Substitutions in an antibody Fv designed against tryptophanase

The target is tryptophanase from Mycobacteriaceae.

Target sequence: MDDRAESDLAWELADLISPALTDRDRSRFYAAIGSGECYTAIDTALQTMAQQGAPITSELITKLTEWLGAYAHSADAPRLHELLRVIKSAGSAPRA

Starting Fv, numbered sequentially along each chain: VH: QVQLVQSGAEVKKPGASVKVSCKASGYTFTSFPLHWVRQAPGQGLEWMGRIFTTSGEAKYAPRLQDRVTMTRDTSTSTVYMELSSLRSEDTAVYYCARLPVYNSNNVAVWGQGTTVTVSS VL: DVVMTQSPLSLPVTLGQPASISCKSSQSLQRLFLSDNLNWFQQRPGQSPRRLIYKADIRDSGVPDRFSGSGSGTDFTLKISRVEAEDVGVYYCMQDLQPPYTFGQGTRLEIK

Predicted structure:
Amino acid sequence: MDDRAESDLAWELADLISPALTDRDRSRFYAAIGSGECYTAIDTALQTMAQQGAPITSELITKLTEWLGAYAHSADAPRLHELLRVIKSAGSAPRA
Amino acid sequence: QVQLVQSGAEVKKPGASVKVSCKASGYTFTSFPLHWVRQAPGQGLEWMGRIFTTSGEAKYAPRLQDRVTMTRDTSTSTVYMELSSLRSEDTAVYYCARLPVYNSNNVAVWGQGTTVTVSS
Amino acid sequence: DVVMTQSPLSLPVTLGQPASISCKSSQSLQRLFLSDNLNWFQQRPGQSPRRLIYKADIRDSGVPDRFSGSGSGTDFTLKISRVEAEDVGVYYCMQDLQPPYTFGQGTRLEIK
């Protein structure tokens, strides 16, 4: 995934989780992405989503899977894969 | 008005199990996870775990994970915490809590507590 | 596990005077650029806990403005600008950065 695609993903995640953030944290998210800290912003967004249990679209799961593939050899990769697994599990459970 | 109402006090013998209920009202039940926290007499607070009300997926404190099960019933807006193989040190007040970290209109709410006494 | 250490554990205060409670964590509670994952709870005698502060310094709705939180990283403070009789109880900090979520030992606030 190139730098522009990573930046676009970071903005999409920021917009998705924005209603579930405080005003201060929302501003900090946008500032981090605007300063080029897109990897860290995506990592932080995944942690936020895993903590809250919010639903996620199949399109966004695909983009995140591609993003993780670009970092397959990163020391963070096992942790980031677990975050995505938790997010998918929380959002895909059948309703009773 | 947001409320969490818990089931009544329990007296149990060592080795038994207890199941405490927590009924939520006044908000969209599936919008927030619920936590269980206990407090032994004269002691501090201990987090036991959290359940996502949307999926039923739970995360437990490692010290308790072999003995605790959390479930929910969306049709009754109720969560349950079951603790098995009870010991005297499990004597405590058990609380359920909703602890939002976003949106200024979503205040934290605690249940009234359920006293569980484990004695021979 | 993240260890939360409060001081003092016992805090006698003269009515109308300020009070200050310290909470230290064994690791930073800030996930990079987000607010610190630190909460303060009050438990009055015989009652359920009540959240006062979340994200280190945001008062929960309905909490009087004499309560304030400050600090970042590993060092946090709860302040009560003028202690009232109704403030008697035990105060807990709690981290919600990562499971297991953990509390400090508690600070018992009493009126002298």

All structures and binding outcomes described here are computed predictions, and none comes from an experiment.

The first variant has tyrosine in place of light Ser35, in CDR-L1, and computed binding goes down sharply. The serine hydrogen-bonds to target Arg24 and Asp25, with a backbone hydrogen bond to Asp25 as well. The variant yields no reliable model of the complex, but a bulky ring plausibly cannot fit where a small hydroxyl group sits so close to the target.

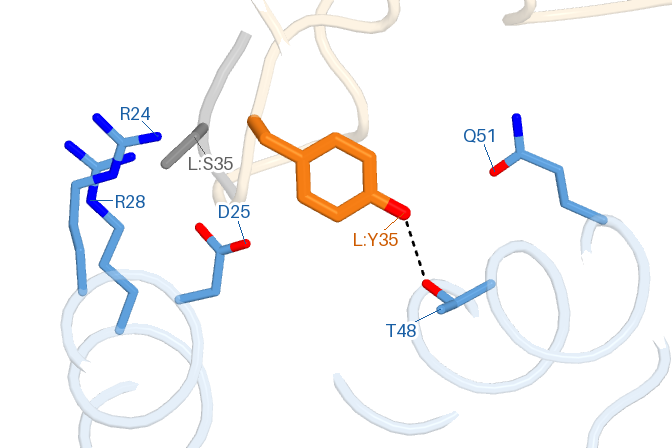
Tyrosine in place of light Ser35 near target Arg24 and Asp25, with the old side chain gray, the new one orange and target residues blue. In every panel, a dashed line is a polar contact in that particular model; only those that persist from model to model count as bonds in the text.

Arginine in place of heavy Pro33 (CDR-H1), together with lysine in place of light Leu34 (CDR-L1), also sends computed binding far down. The proline only grazes target Gln52, whereas the leucine rests against target Asp25 and Thr44. Losing that packing may matter, but the variant cannot be placed with confidence and the two effects cannot be separated.

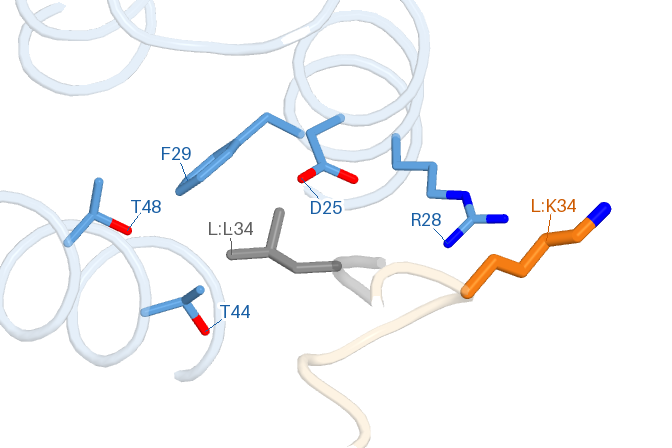
Lysine in place of light Leu34, overlaid on the parent's pose, near target Asp25, Phe29 and Thr44.

With glutamate in place of light Phe33, computed binding goes down. This CDR-L1 ring lies against target Arg28, Phe29, Ala32, Thr40, Ala41 and Thr44, and glutamate keeps only the backbone hydrogen bond to Arg28. Light Leu32 picks up contacts nearby, while light Leu34 and Ile58 lose some packing. A charged carboxylate appears to be a poor match for this largely nonpolar helical patch.

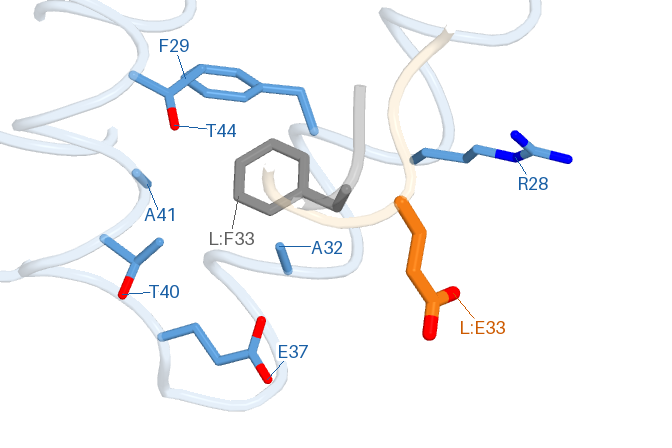
Glutamate in place of light Phe33, with target Arg28, Phe29, Ala32 and Thr44.

Phenylalanine in place of heavy Tyr102, in CDR-H3, leaves computed binding essentially unchanged. Either ring contacts target Ala20, Leu21 and Gln52, which suggests that the hydroxyl contributes little. The parent sequence keeps tyrosine.

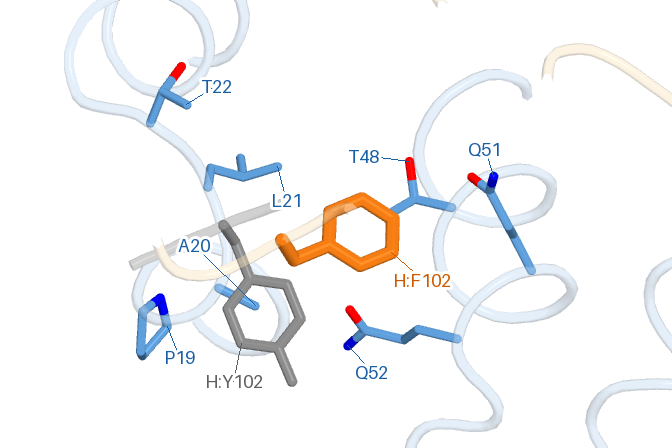
Phenylalanine in place of heavy Tyr102, with target Ala20, Leu21 and Gln52.

When threonine in place of light Arg31 is paired with aspartate in place of light Phe33, computed binding goes down steeply. The pair removes both the arginine that hydrogen-bonds to target Gln47 and the ring that covers the patch around target Phe29. No dependable pose emerges, so the share of each CDR-L1 substitution is unknown, although the result agrees with that for glutamate at light position 33.

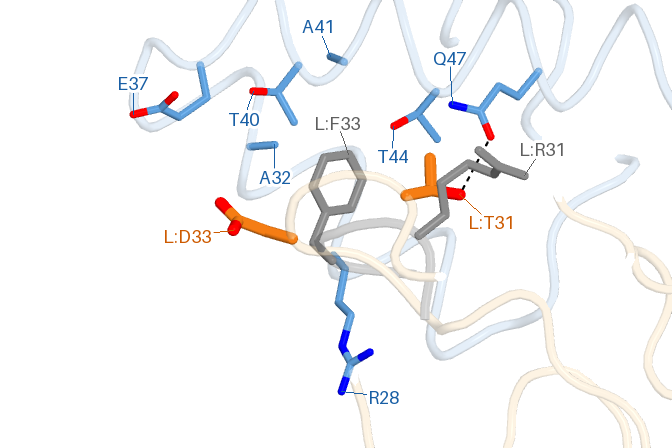
Threonine in place of light Arg31 and aspartate in place of light Phe33, with target Arg28, Thr44 and Gln47.

A variant with glycine in place of heavy Phe52 (CDR-H2) and phenylalanine in place of heavy Tyr102 shows a large drop in computed binding. In the parent, heavy Phe52 lies against target Gln51, Gln52, Gly53 and Ala90; the variant's contacts are too uncertain to assign. Because the Tyr102 substitution is neutral alone, the likelier cause is the glycine, which has no side chain to fill the ring's space.

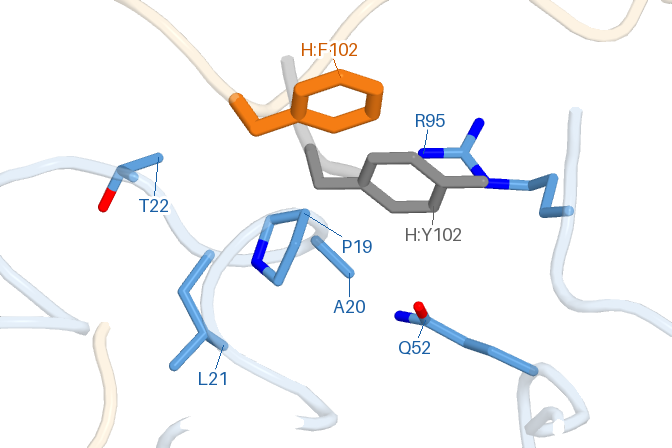
Phenylalanine in place of heavy Tyr102, with target Pro19, Ala20, Leu21 and Gln52.

Lysine in place of heavy Val101, in CDR-H3, brings computed binding down. Valine makes only marginal contact with target Thr22, while lysine hydrogen-bonds to target Gln51, and heavy Thr54 and light Leu97 also gain hydrogen bonds. These contacts do not explain the decline.

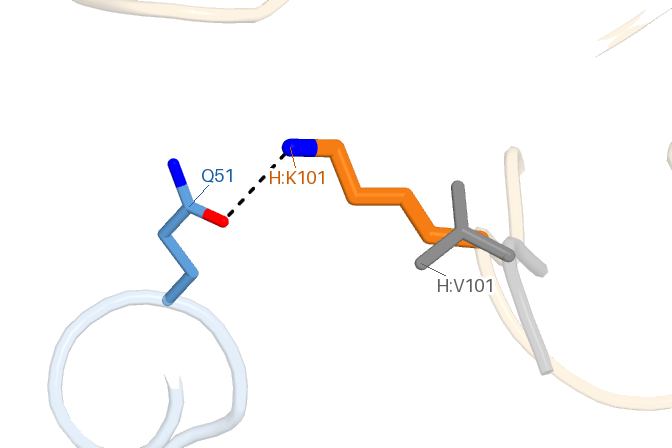
Lysine in place of heavy Val101, with target Gln51.

With asparagine in place of light Leu32, in CDR-L1, computed binding goes up. Asparagine preserves the leucine's contact with target Thr40 and adds a hydrogen bond to target Thr44. A small amide probably suits these threonines because it can engage a hydroxyl as well as lie against them. This variant becomes the parent sequence.

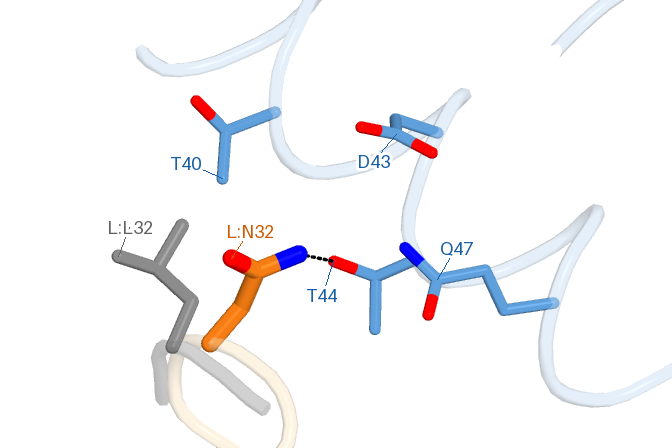
Asparagine in place of light Leu32, with target Thr40 and Thr44.

Tyrosine in place of light Ile58, in CDR-L2, takes computed binding far below that of the new parent. Isoleucine touches target Thr22, whereas tyrosine lies against target Arg24 and Asp25 and hydrogen-bonds to both. CDR-H2 gains contacts too, but light Asn32 loses its hold on target Thr40 and Thr44, and light Arg31 loses its hydrogen bond to target Gln47. In this background, the larger ring may be accommodated at the expense of CDR-L1.

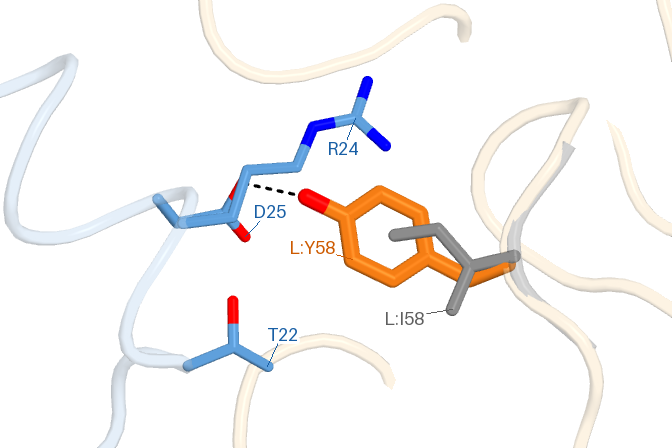
Tyrosine in place of light Ile58, with the parent overlaid on the variant's pose, near target Thr22, Arg24 and Asp25.

Leucine in place of heavy Pro100, in CDR-H3, moves computed binding up. Proline has no consistent contact with the target, while leucine reaches target Gln51. Heavy Thr54 and Ser55 gain hydrogen bonds to the backbone of target Ala90 and Ser89, respectively, and heavy Tyr102 loses contact with target Ala20. The benefit may come from the longer side chain or from freeing the loop of proline's constraint. The substitution joins the parent sequence.

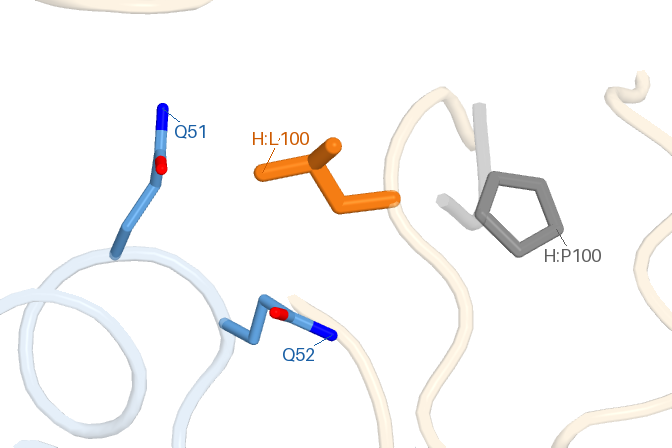
Leucine in place of heavy Pro100, with target Gln51 and Gln52.

With lysine in place of heavy Ser31, computed binding holds about level. Neither residue at this CDR-H1 position engages the target steadily, and serine is retained.

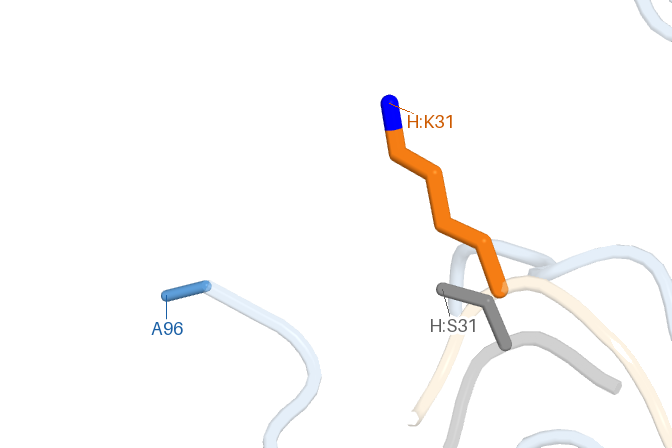
Lysine in place of heavy Ser31, with target Ala96.

Histidine in place of light Phe33 sends computed binding down. It hydrogen-bonds to target Glu37 but gives up the phenylalanine's broad packing and the backbone hydrogen bond to target Arg28. Among other shifts, light Arg31 comes close to the like-charged target Arg79, and heavy Glu57 loses its hydrogen bond to target Ser89. A smaller, polar ring seems unable to stand in for a hydrophobic one here.

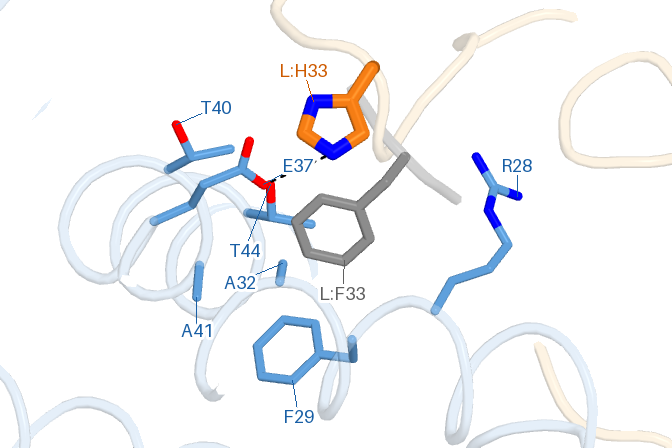
Histidine in place of light Phe33, with target Arg28, Phe29 and Glu37.

Glycine in place of heavy Thr54, in CDR-H2, makes no appreciable difference to computed binding. The threonine's packing and hydrogen bond with target Ala90 disappear, but heavy Ser55 now touches that alanine and heavy Phe52 touches target Gln52, which may compensate. The parent keeps threonine.

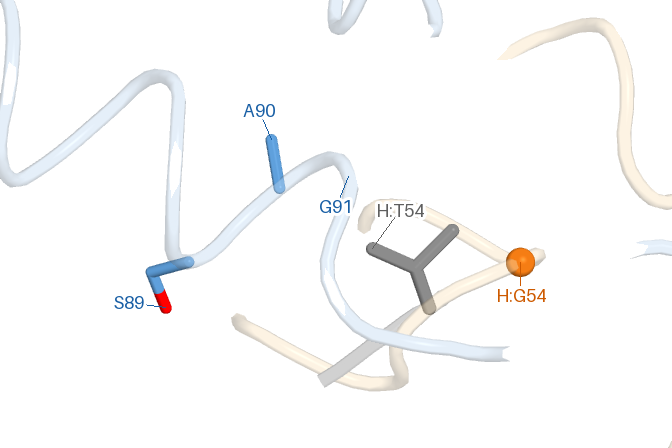
Glycine in place of heavy Thr54, with target Ser89, Ala90 and Gly91.

When leucine in place of light Arg31 is combined with tyrosine in place of light Ile58, computed binding goes up. Leucine keeps the arginine's packing against target Thr44 and Gln47 without its hydrogen bonds to Gln47 and Gln51. Tyrosine retains the isoleucine's contact with target Thr22, and also lies along target Arg24 and hydrogen-bonds to its backbone. The same tyrosine is strongly unfavorable alone in an earlier parent, so its effect appears to depend on context, perhaps on light Leu31, heavy Leu100 or both. Neither substitution can be credited separately, and both are carried forward.

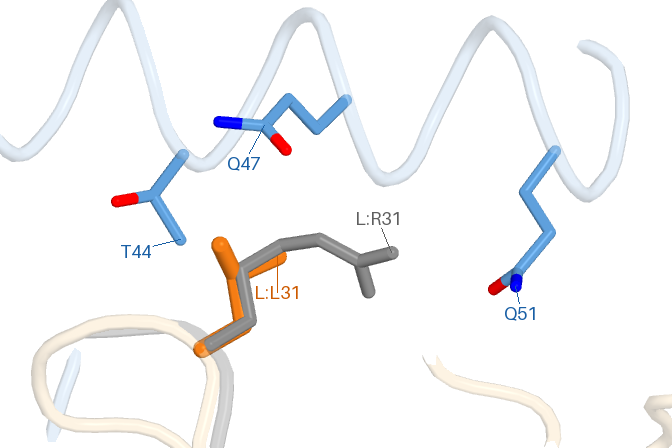
Leucine in place of light Arg31, with target Thr44, Gln47 and Gln51.

Phenylalanine in place of heavy Asn105, in CDR-H3, leaves computed binding about where it was. Neither side chain makes lasting contact with the target. Heavy Leu100 loses its contact with target Gln51, hinting that this contact alone does not account for the leucine's benefit. The parent sequence is kept.

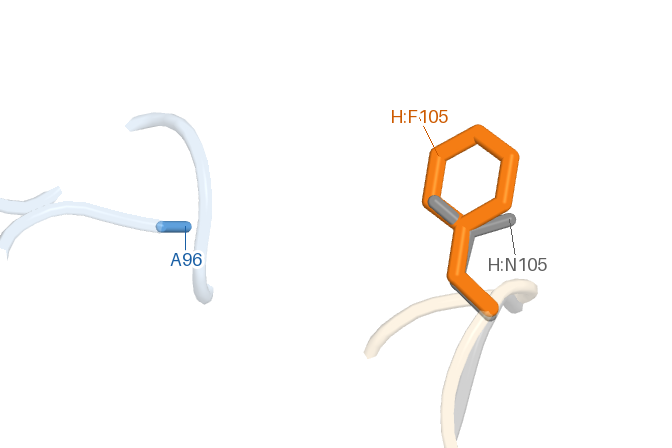
Phenylalanine in place of heavy Asn105, with target Ala96.

The best design overall carries heavy Leu100 and light Leu31, Asn32 and Tyr58. Its computed binding is far above that of the starting Fv, and its interface is modelled with confidence.

Final Fv: VH: QVQLVQSGAEVKKPGASVKVSCKASGYTFTSFPLHWVRQAPGQGLEWMGRIFTTSGEAKYAPRLQDRVTMTRDTSTSTVYMELSSLRSEDTAVYYCARLLVYNSNNVAVWGQGTTVTVSS VL: DVVMTQSPLSLPVTLGQPASISCKSSQSLQLNFLSDNLNWFQQRPGQSPRRLIYKADYRDSGVPDRFSGSGSGTDFTLKISRVEAEDVGVYYCMQDLQPPYTFGQGTRLEIK

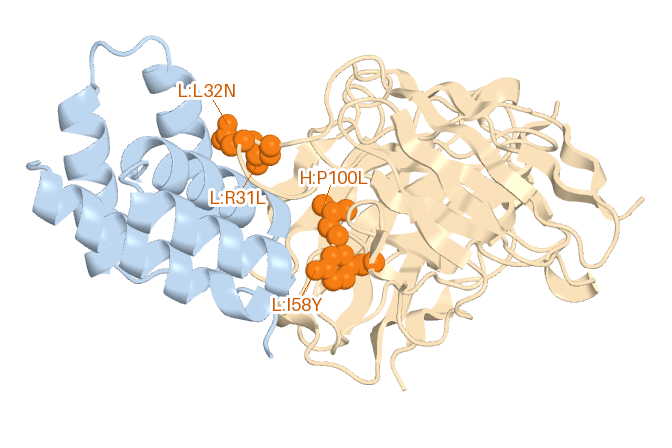
The final complex, with the target pale blue, the binder pale orange and side chains that differ from the start as orange spheres.

Against this target, the predictions favor an interface anchored by CDR-L1: a large hydrophobic ring at light 33 over the patch around target Phe29, a small hydrogen-bonding residue at light 35 beside target Arg24 and Asp25, and an amide at light 32 for target Thr44, with leucine retained at light 34. In the final model, light Lys55 and Asp57 form salt bridges with target Asp25 and Arg24, and heavy Glu57 forms one with target Arg85. On the heavy chain, the predictions favor leucine over proline at 100, accept tyrosine or phenylalanine at 102, and appear to need the ring at 52, while 31, 54 and 105 tolerate the substitutions tried. Light Tyr58 is favored only in the design that also has light Leu31 and heavy Leu100. The predictions argue against acidic or polar residues at light 33, a bulky ring at light 35, lysine at heavy 101, and the pair of positive charges at heavy 33 and light 34. They also caution against adding a hydrogen bond at the cost of established packing.